Student: A methionine on one helix of this target sits ringed by nanobody side chains. The target is a PTS EIIA type-4 domain-containing protein from Bacillales, and I want to understand what it asks of a binder.

The target sequence is: MYQILVTGHGGFPSGVQSALRYLMGDNPNLSILELSEGMTHEQYEAELTEFLKNHPQVLVFADLTGGAPHQIAARVLLEHHFSPEQFLISGMPLSVVTELTMKFQFQEVSEDDAPAVIQQSIAECKDMIHYLSLAGGV

The starting nanobody is: EVQLVESGGGLVQPGGSLTLSCAASGFTDPPPLMAWYRQAPGKKRELVAYIYNIGIALYMKSVKGRFTISRDNAKNSVYLQMNSLRAEDTAVYYCAALDNKNMKMYWGQGTLVTVSS

Backbone model:
Amino acid sequence: MYQILVTGHGGFPSGVQSALRYLMGDNPNLSILELSEGMTHEQYEAELTEFLKNHPQVLVFADLTGGAPHQIAARVLLEHHFSPEQFLISGMPLSVVTELTMKFQFQEVSEDDAPAVIQQSIAECKDMIHYLSLAGGV
Amino acid sequence: EVQLVESGGGLVQPGGSLTLSCAASGFTDPPPLMAWYRQAPGKKRELVAYIYNIGIALYMKSVKGRFTISRDNAKNSVYLQMNSLRAEDTAVYYCAALDNKNMKMYWGQGTLVTVSS
């Protein structure tokens, strides 16, 4: 079973977990790792590395592209190569997390298909970002 | 015991329409999410659409604009209205419902949809 790891700054991961519990129920295959005040990058990297070592099938969701959780996760994955079925997504809205959960935990996604499935879900979810203006020009 | 029973499959011409229904029974709590998956012959099962208990629906790109998912929470039933059907929509369609405690997915037996002239 693919694992979901939500990581990021402060309470972002626990907030995503809370929203997913409300919308989908408890997911025993979802974990969080928070980069919070008082945690060094070395401590964060050690926890992340241990998680990835023990989970050869994982989707890692990092809050900010270019932020420390994203950069450290990318480095750990590229340096260690624990498995070809470990993927990193960053800067994504909630809908990317929910849709990829439905695909990776409940349908068969082969190693060869996984990059295309991820890219398709990202592309589809971009169209779900909407803007409303009440001042919107006649 | 949890049971999901699909109905409404059949043979339809390209451009035609069909409505699939699924009745869920045996859940202690209403499913937080219900879904339709499909499996074409020789293919892997794939997600088609899903709907939360709160009524928000999501669609895969291949069916968006042509299919509509809806649910009746009082009956624990889910529906798939399929319009503008294409040959590539030919598959066995499976109803699915999540258990809210363990993300366990319960599956129906499937209903065959064949789109052919």

Tutor: That is target Met102, which shares a hydrophobic surface with Leu23, Met24 and Phe106. Numbering runs sequentially along each chain, not by an antibody scheme. Every structure and every effect on binding here is computed by a prediction model, not measured.

Student: What does Y50H do in the binder's CDR2?

Tutor: Predicted affinity falls sharply. Binder Tyr50 rests against target Met102, and the smaller, more polar histidine may cover it poorly. The model cannot place this variant reliably, so its contacts are unknown.

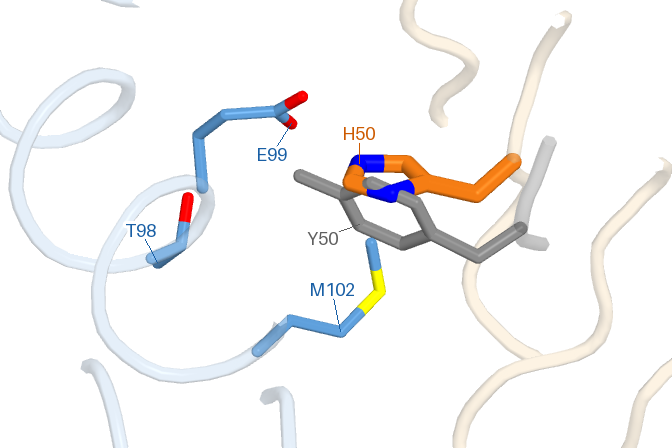
Y50H is shown near target Thr98, Glu99 and Met102, with the old side chain gray, the new one orange and target residues blue. Each close-up shows one of several predicted models, with close polar atoms joined by dashes; the text follows the consensus of the predictions, so the two can differ.

Student: And L98H, in CDR3?

Tutor: The calculation strongly disfavors it. Binder Leu98 touches target Met24 and Phe106, oily neighbors that probably suit a polar ring badly. Again, no dependable complex emerges.

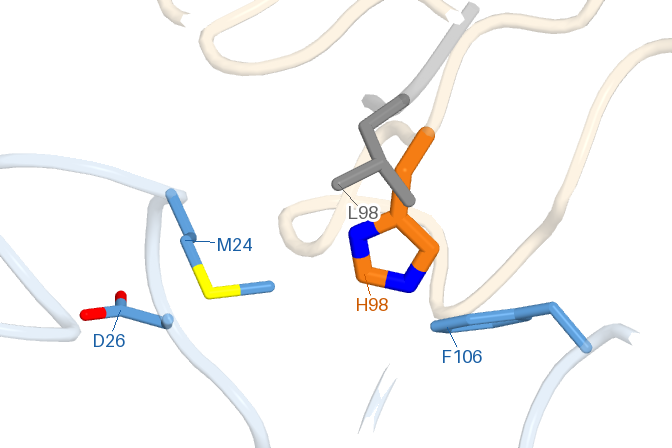
L98H is shown beside target Met24, Asp26 and Phe106.

Student: What about M103F in the same loop?

Tutor: Predicted affinity rises greatly, and this variant becomes the parent, the design that further replacements build on. Binder Met103 contacts target Met24, Asn27, Pro28 and Phe106, with a backbone hydrogen bond to Asp26. Phenylalanine keeps those four contacts and exchanges the bond for packing against Gly25 and Asp26. Binder Leu47 also reaches target Lys103. Which change matters is uncertain.

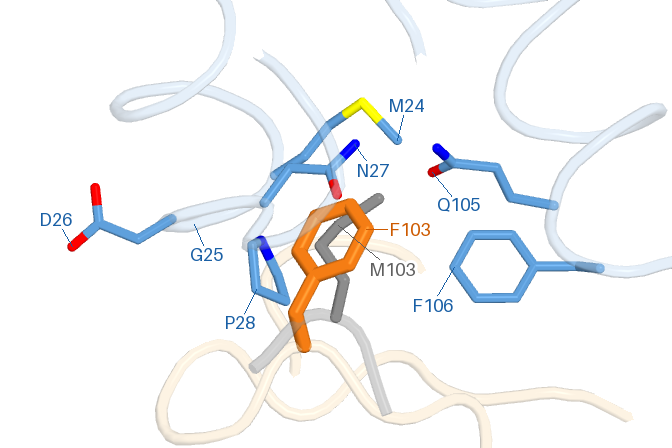
M103F is shown with target Met24 through Pro28 and Phe106.

Student: How does Y52M fare in CDR2?

Tutor: The modelled interaction gets much weaker. Binder Tyr52 lies against target Leu23, whereas methionine only grazes Leu23 and Thr98. Binder Tyr50 also loses a hydrogen bond to target Thr98, suggesting that Tyr52 helps position its neighbor.

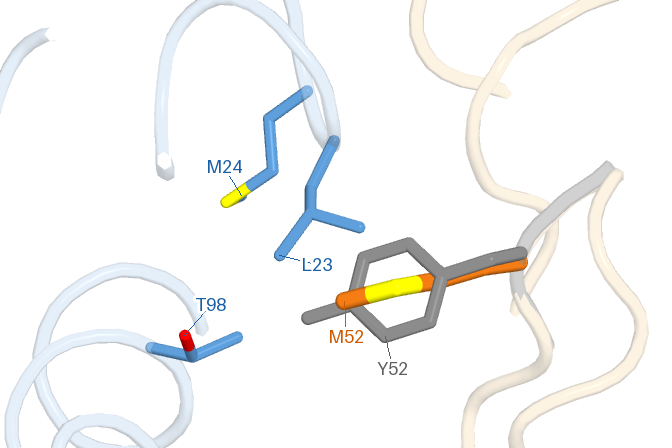
Y52M appears beside target Leu23, Met24 and Thr98.

Student: What happens with M105V in CDR3?

Tutor: It is expected to reduce affinity substantially. Binder Met105 spans target Met102 and Phe106, but the shorter valine reaches only Phe106. Binder Leu33 and Tyr37 lose Met102 as well, so the whole cluster seems to loosen.

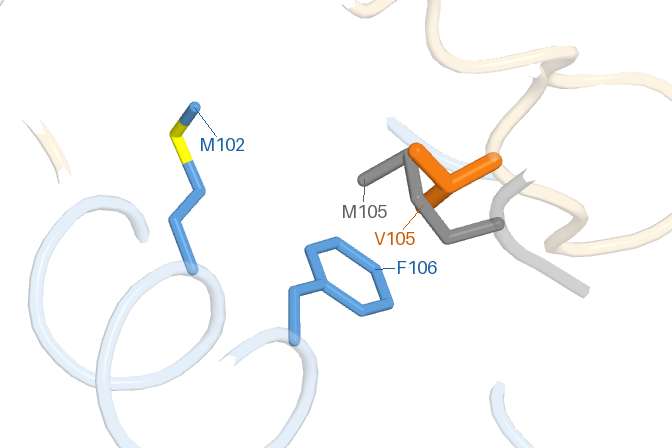
M105V appears with target Met102 and Phe106.

Student: And P32K, in CDR1?

Tutor: The modelled interaction gets stronger, making P32K/M103F the parent. Binder Pro32 touches only target Met24. Lysine lies along Leu23 and Met24 and hydrogen-bonds to the backbone of target Arg21 and Tyr22. Its long hydrocarbon stem plausibly suits the hydrophobic surface while its amine reaches carbonyls near the helix end. Binder Asn100 also regains a backbone hydrogen bond with target Asp26.

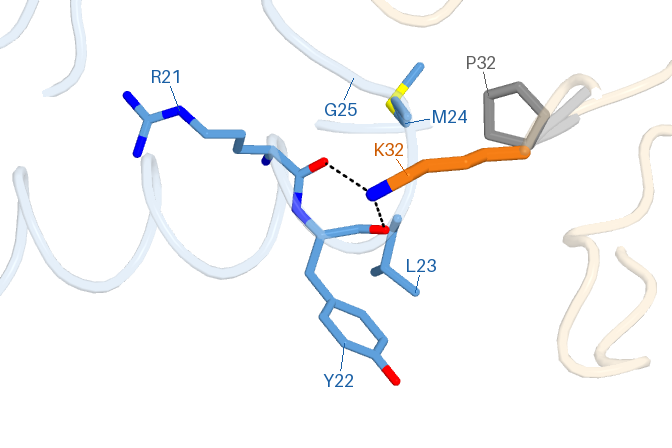
P32K is drawn beside target Arg21 through Gly25.

Student: What does Y52N do to this parent?

Tutor: Predicted affinity falls steeply. Here binder Tyr52 both contacts target Leu23 and hydrogen-bonds to Thr98. Asparagine, apparently too short, hardly reaches Leu23 and makes no such bond. Binder Leu47, Leu58 and Met60 each lose a contact too.

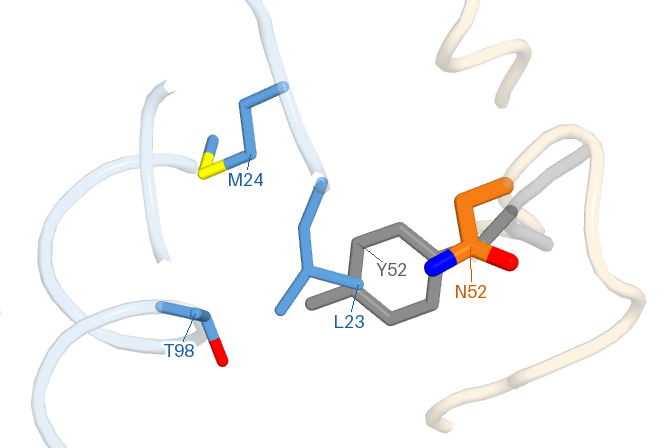
Y52N is drawn with target Leu23, Met24 and Thr98.

Student: How about F103N?

Tutor: Predicted affinity is about unchanged, and the parent stays. Binder Phe103 covers target Met24 through Pro28, plus Thr101 and Phe106. Asparagine retains Asn27 and Phe106 and hydrogen-bonds to target Asn29 and Gln105, which may offset the lost packing.

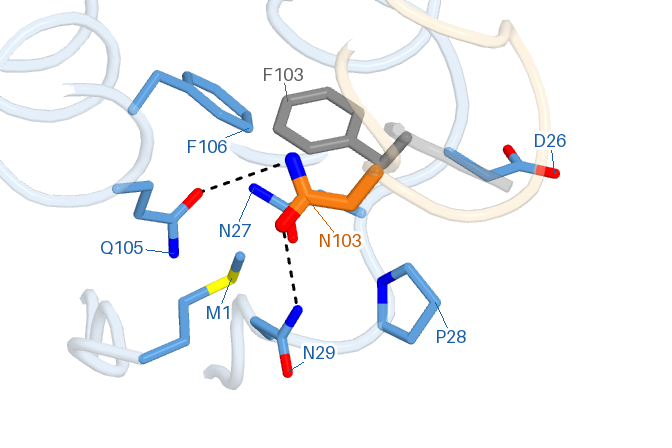
F103N is shown near target Asn27, Asn29, Gln105 and Phe106.

Student: What comes of L33F in CDR1?

Tutor: The calculation disfavors it. Both side chains touch target Met24 and Met102, but with phenylalanine, binder Tyr37 and Leu47 lose Met102, and binder Tyr50 loses its hydrogen bond to target Thr98. The ring probably crowds its neighbors, despite some new packing elsewhere.

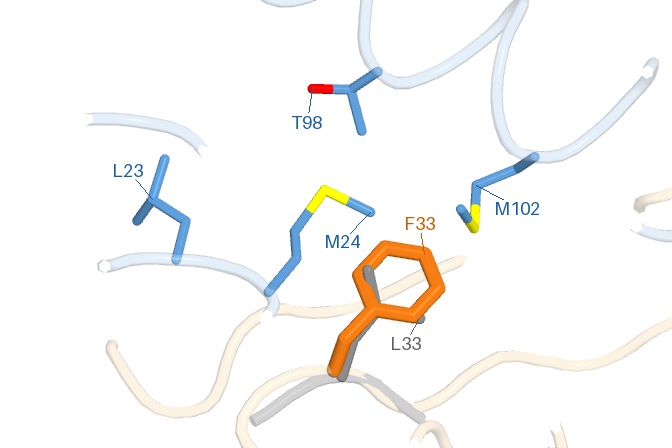
L33F appears among target Leu23, Met24, Thr98 and Met102.

Student: And F103K?

Tutor: That variant is far less likely to bind, by the model. Lysine holds no lasting contact with the target loop that phenylalanine covers, and binder Lys32 loses its bond to target Arg21. A positive charge may be hard to accommodate here.

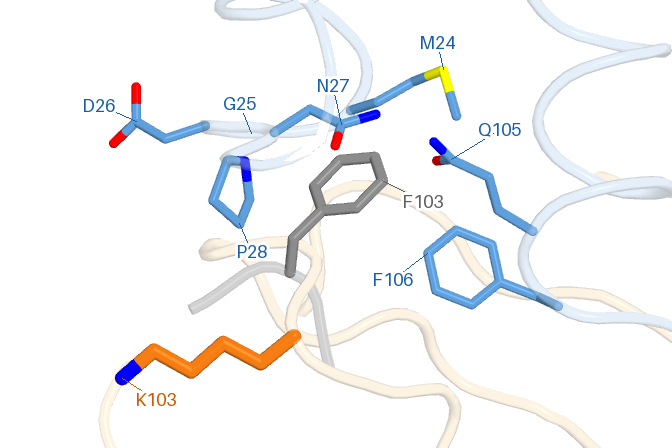
F103K appears with target Met24 through Pro28 and Phe106.

Student: What if the side chain goes altogether, with F103G?

Tutor: The modelled interaction stays about as strong, and the parent is kept. Glycine merely brushes target Asp26, Pro28 and Phe106, so the contacts do not explain this result. It cautions against crediting phenylalanine's advantage over methionine to packing alone.

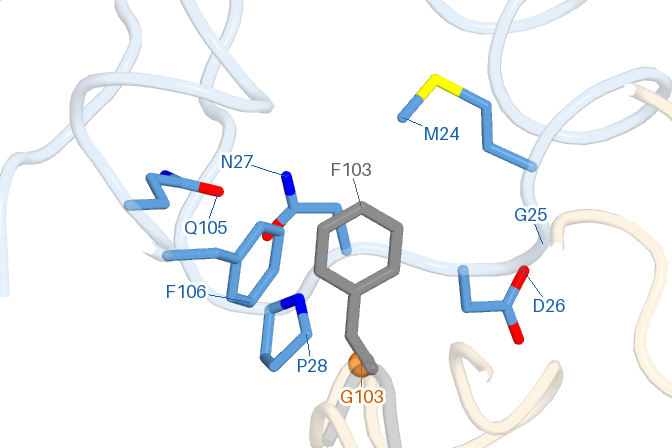
F103G is drawn near target Asp26, Pro28 and Phe106.

Student: How does F103L compare?

Tutor: Predicted affinity falls. Leucine keeps target Asn27, Pro28 and Phe106 and adds Met1 and Asn29, but leaves Met24 through Asp26 and Thr101. Binder Met105 also comes off target Met102. Since glycine is tolerated, that indirect loss may matter more than the missing ring.

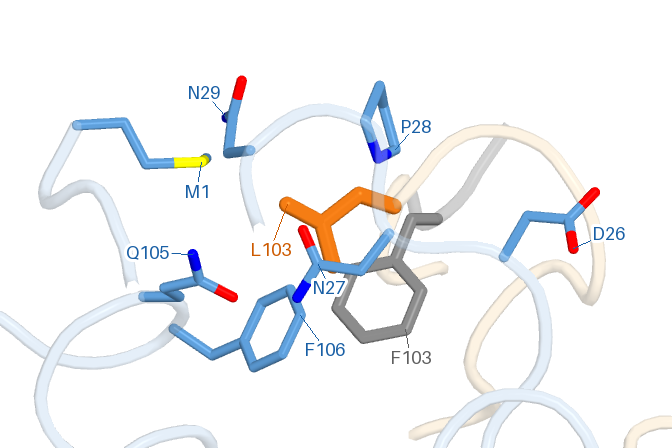
F103L is shown with target Met1, Asn27, Pro28, Asn29 and Phe106.

Student: What about Y52L?

Tutor: It is expected to reduce affinity. Leucine preserves tyrosine's contact with target Leu23 but has no hydroxyl to offer Thr98, and binder Leu47 loses target Met102. Hydrophobic contact seems to do only part of tyrosine's job.

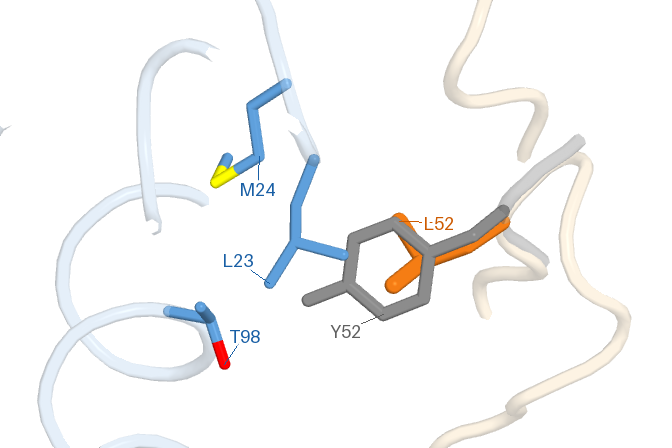
Y52L is shown beside target Leu23, Met24 and Thr98.

Student: And Y50T?

Tutor: The modelled interaction gets weaker. Binder Tyr50 hydrogen-bonds to target Thr98 and leans on Met102, whereas threonine only skims Met102. Binder Tyr52 loses its own bond to Thr98 too. Threonine has a hydroxyl, but presumably lacks the reach to use it.

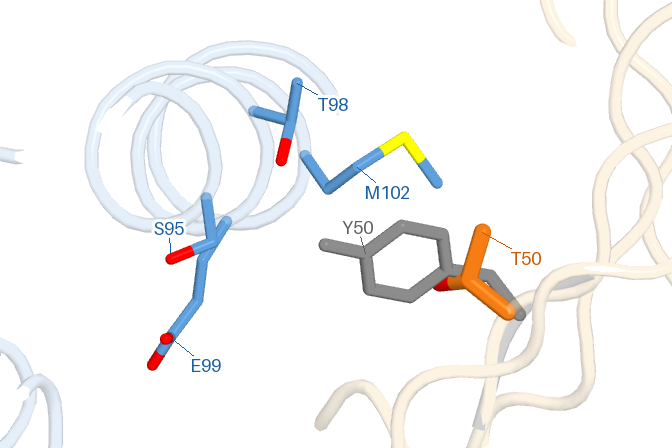
Y50T appears near target Ser95, Thr98, Glu99 and Met102.

Student: What does a larger ring do, in Y52W?

Tutor: This variant is less likely to bind, by the model. Tryptophan touches target Leu23, Met24 and Thr98, but without tyrosine's hydrogen bond. Binder Lys32 loses both bonds to the target backbone, and binder Leu33 loses target Met24, suggesting that the bulk displaces CDR1.

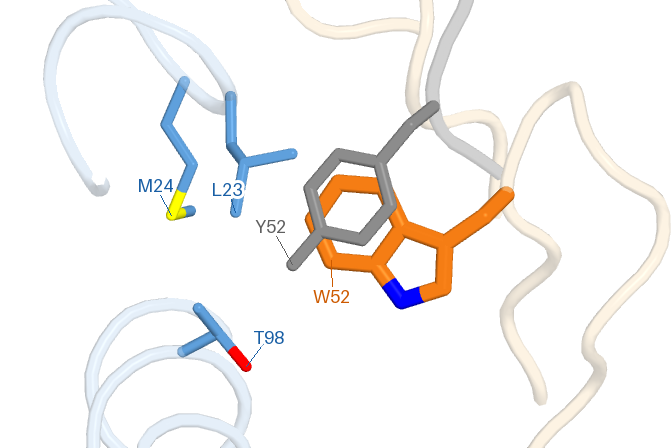
Y52W is drawn among target Leu23, Met24 and Thr98.

Student: How does L33W turn out?

Tutor: Predicted affinity falls. Like leucine, tryptophan contacts target Met24 and Met102. Binder Leu98 and Phe103 gain Met102, but Tyr37 and Leu47 lose it, as they do with L33F. Both rings appear too large for this shared space.

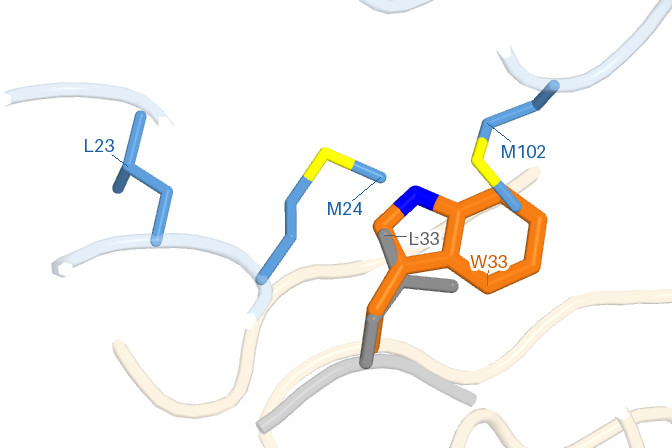
L33W is shown with target Leu23, Met24 and Met102.

Student: And M105Y?

Tutor: It is heavily disfavored by the calculation. Tyrosine touches target Met102 and Phe106 just as methionine does, though binder Tyr37 loses its packing against Met102. Methionine's flexibility may allow a closer fit, but the contacts hardly explain so large an effect.

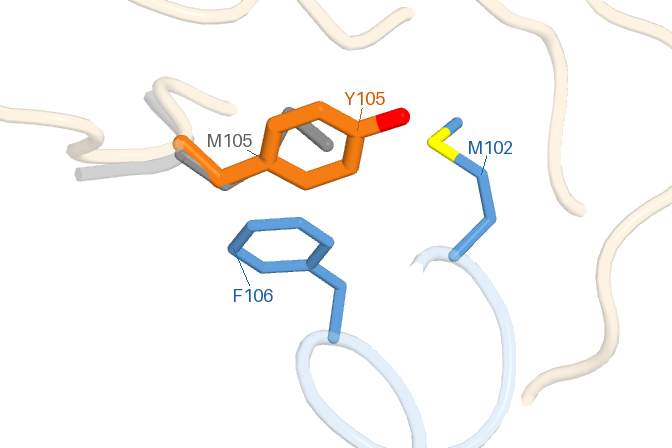
M105Y is drawn beside target Met102 and Phe106.

Student: What happens with Y52D?

Tutor: The modelled interaction gets far weaker. Aspartate still meets target Leu23, but the bond to Thr98 disappears. As with asparagine, binder Leu47, Leu58 and Met60 lose target Met102, Met128 and Glu99, respectively. A short, charged side chain probably suits this hydrophobic spot poorly.

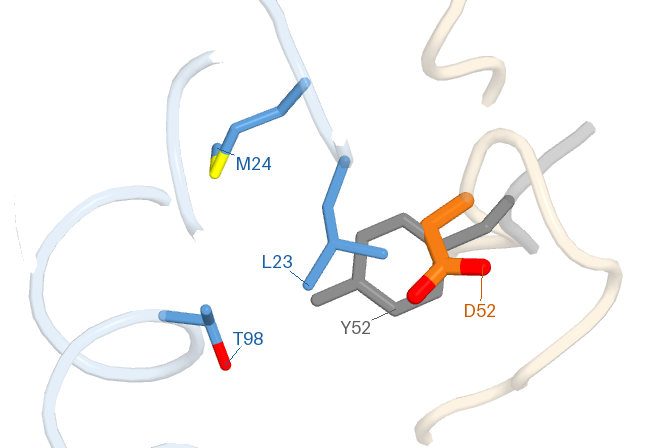
Y52D appears with target Leu23, Met24 and Thr98.

Student: Which design ranks highest overall?

Tutor: P32K/M103F does, with a confidently modelled interface and much higher predicted affinity than the start.

Its sequence is: EVQLVESGGGLVQPGGSLTLSCAASGFTDPPKLMAWYRQAPGKKRELVAYIYNIGIALYMKSVKGRFTISRDNAKNSVYLQMNSLRAEDTAVYYCAALDNKNFKMYWGQGTLVTVSS

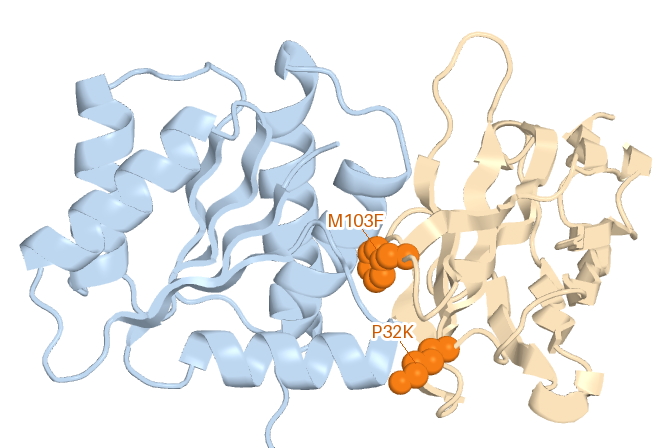
The whole complex shows the target in pale blue and the binder in pale orange, with the P32K/M103F side chains as orange spheres.

Student: So what does this target want from a binder?

Tutor: The predictions favor a close hydrophobic fit around target Met24, Met102 and Phe106. Binder Leu33, Leu98 and Met105 supply it, alongside framework Tyr37, Leu47 and Trp107, which no variant tests. They favor tyrosines at binder positions 50 and 52, combining packing with hydrogen bonds to target Thr98, and lysine at 32 to reach the target backbone. Binder position 103 is less demanding about size: phenylalanine, asparagine and glycine fare similarly, while methionine, leucine and lysine rank below phenylalanine.

In the binder, the model argues against large rings at 33, histidine at 50 or 98, threonine at 50, valine or tyrosine at 105, and every replacement tried at 52. Above all, it tends to disfavor side chains that cost their neighbors contact with target Met102, even when they keep their own contacts.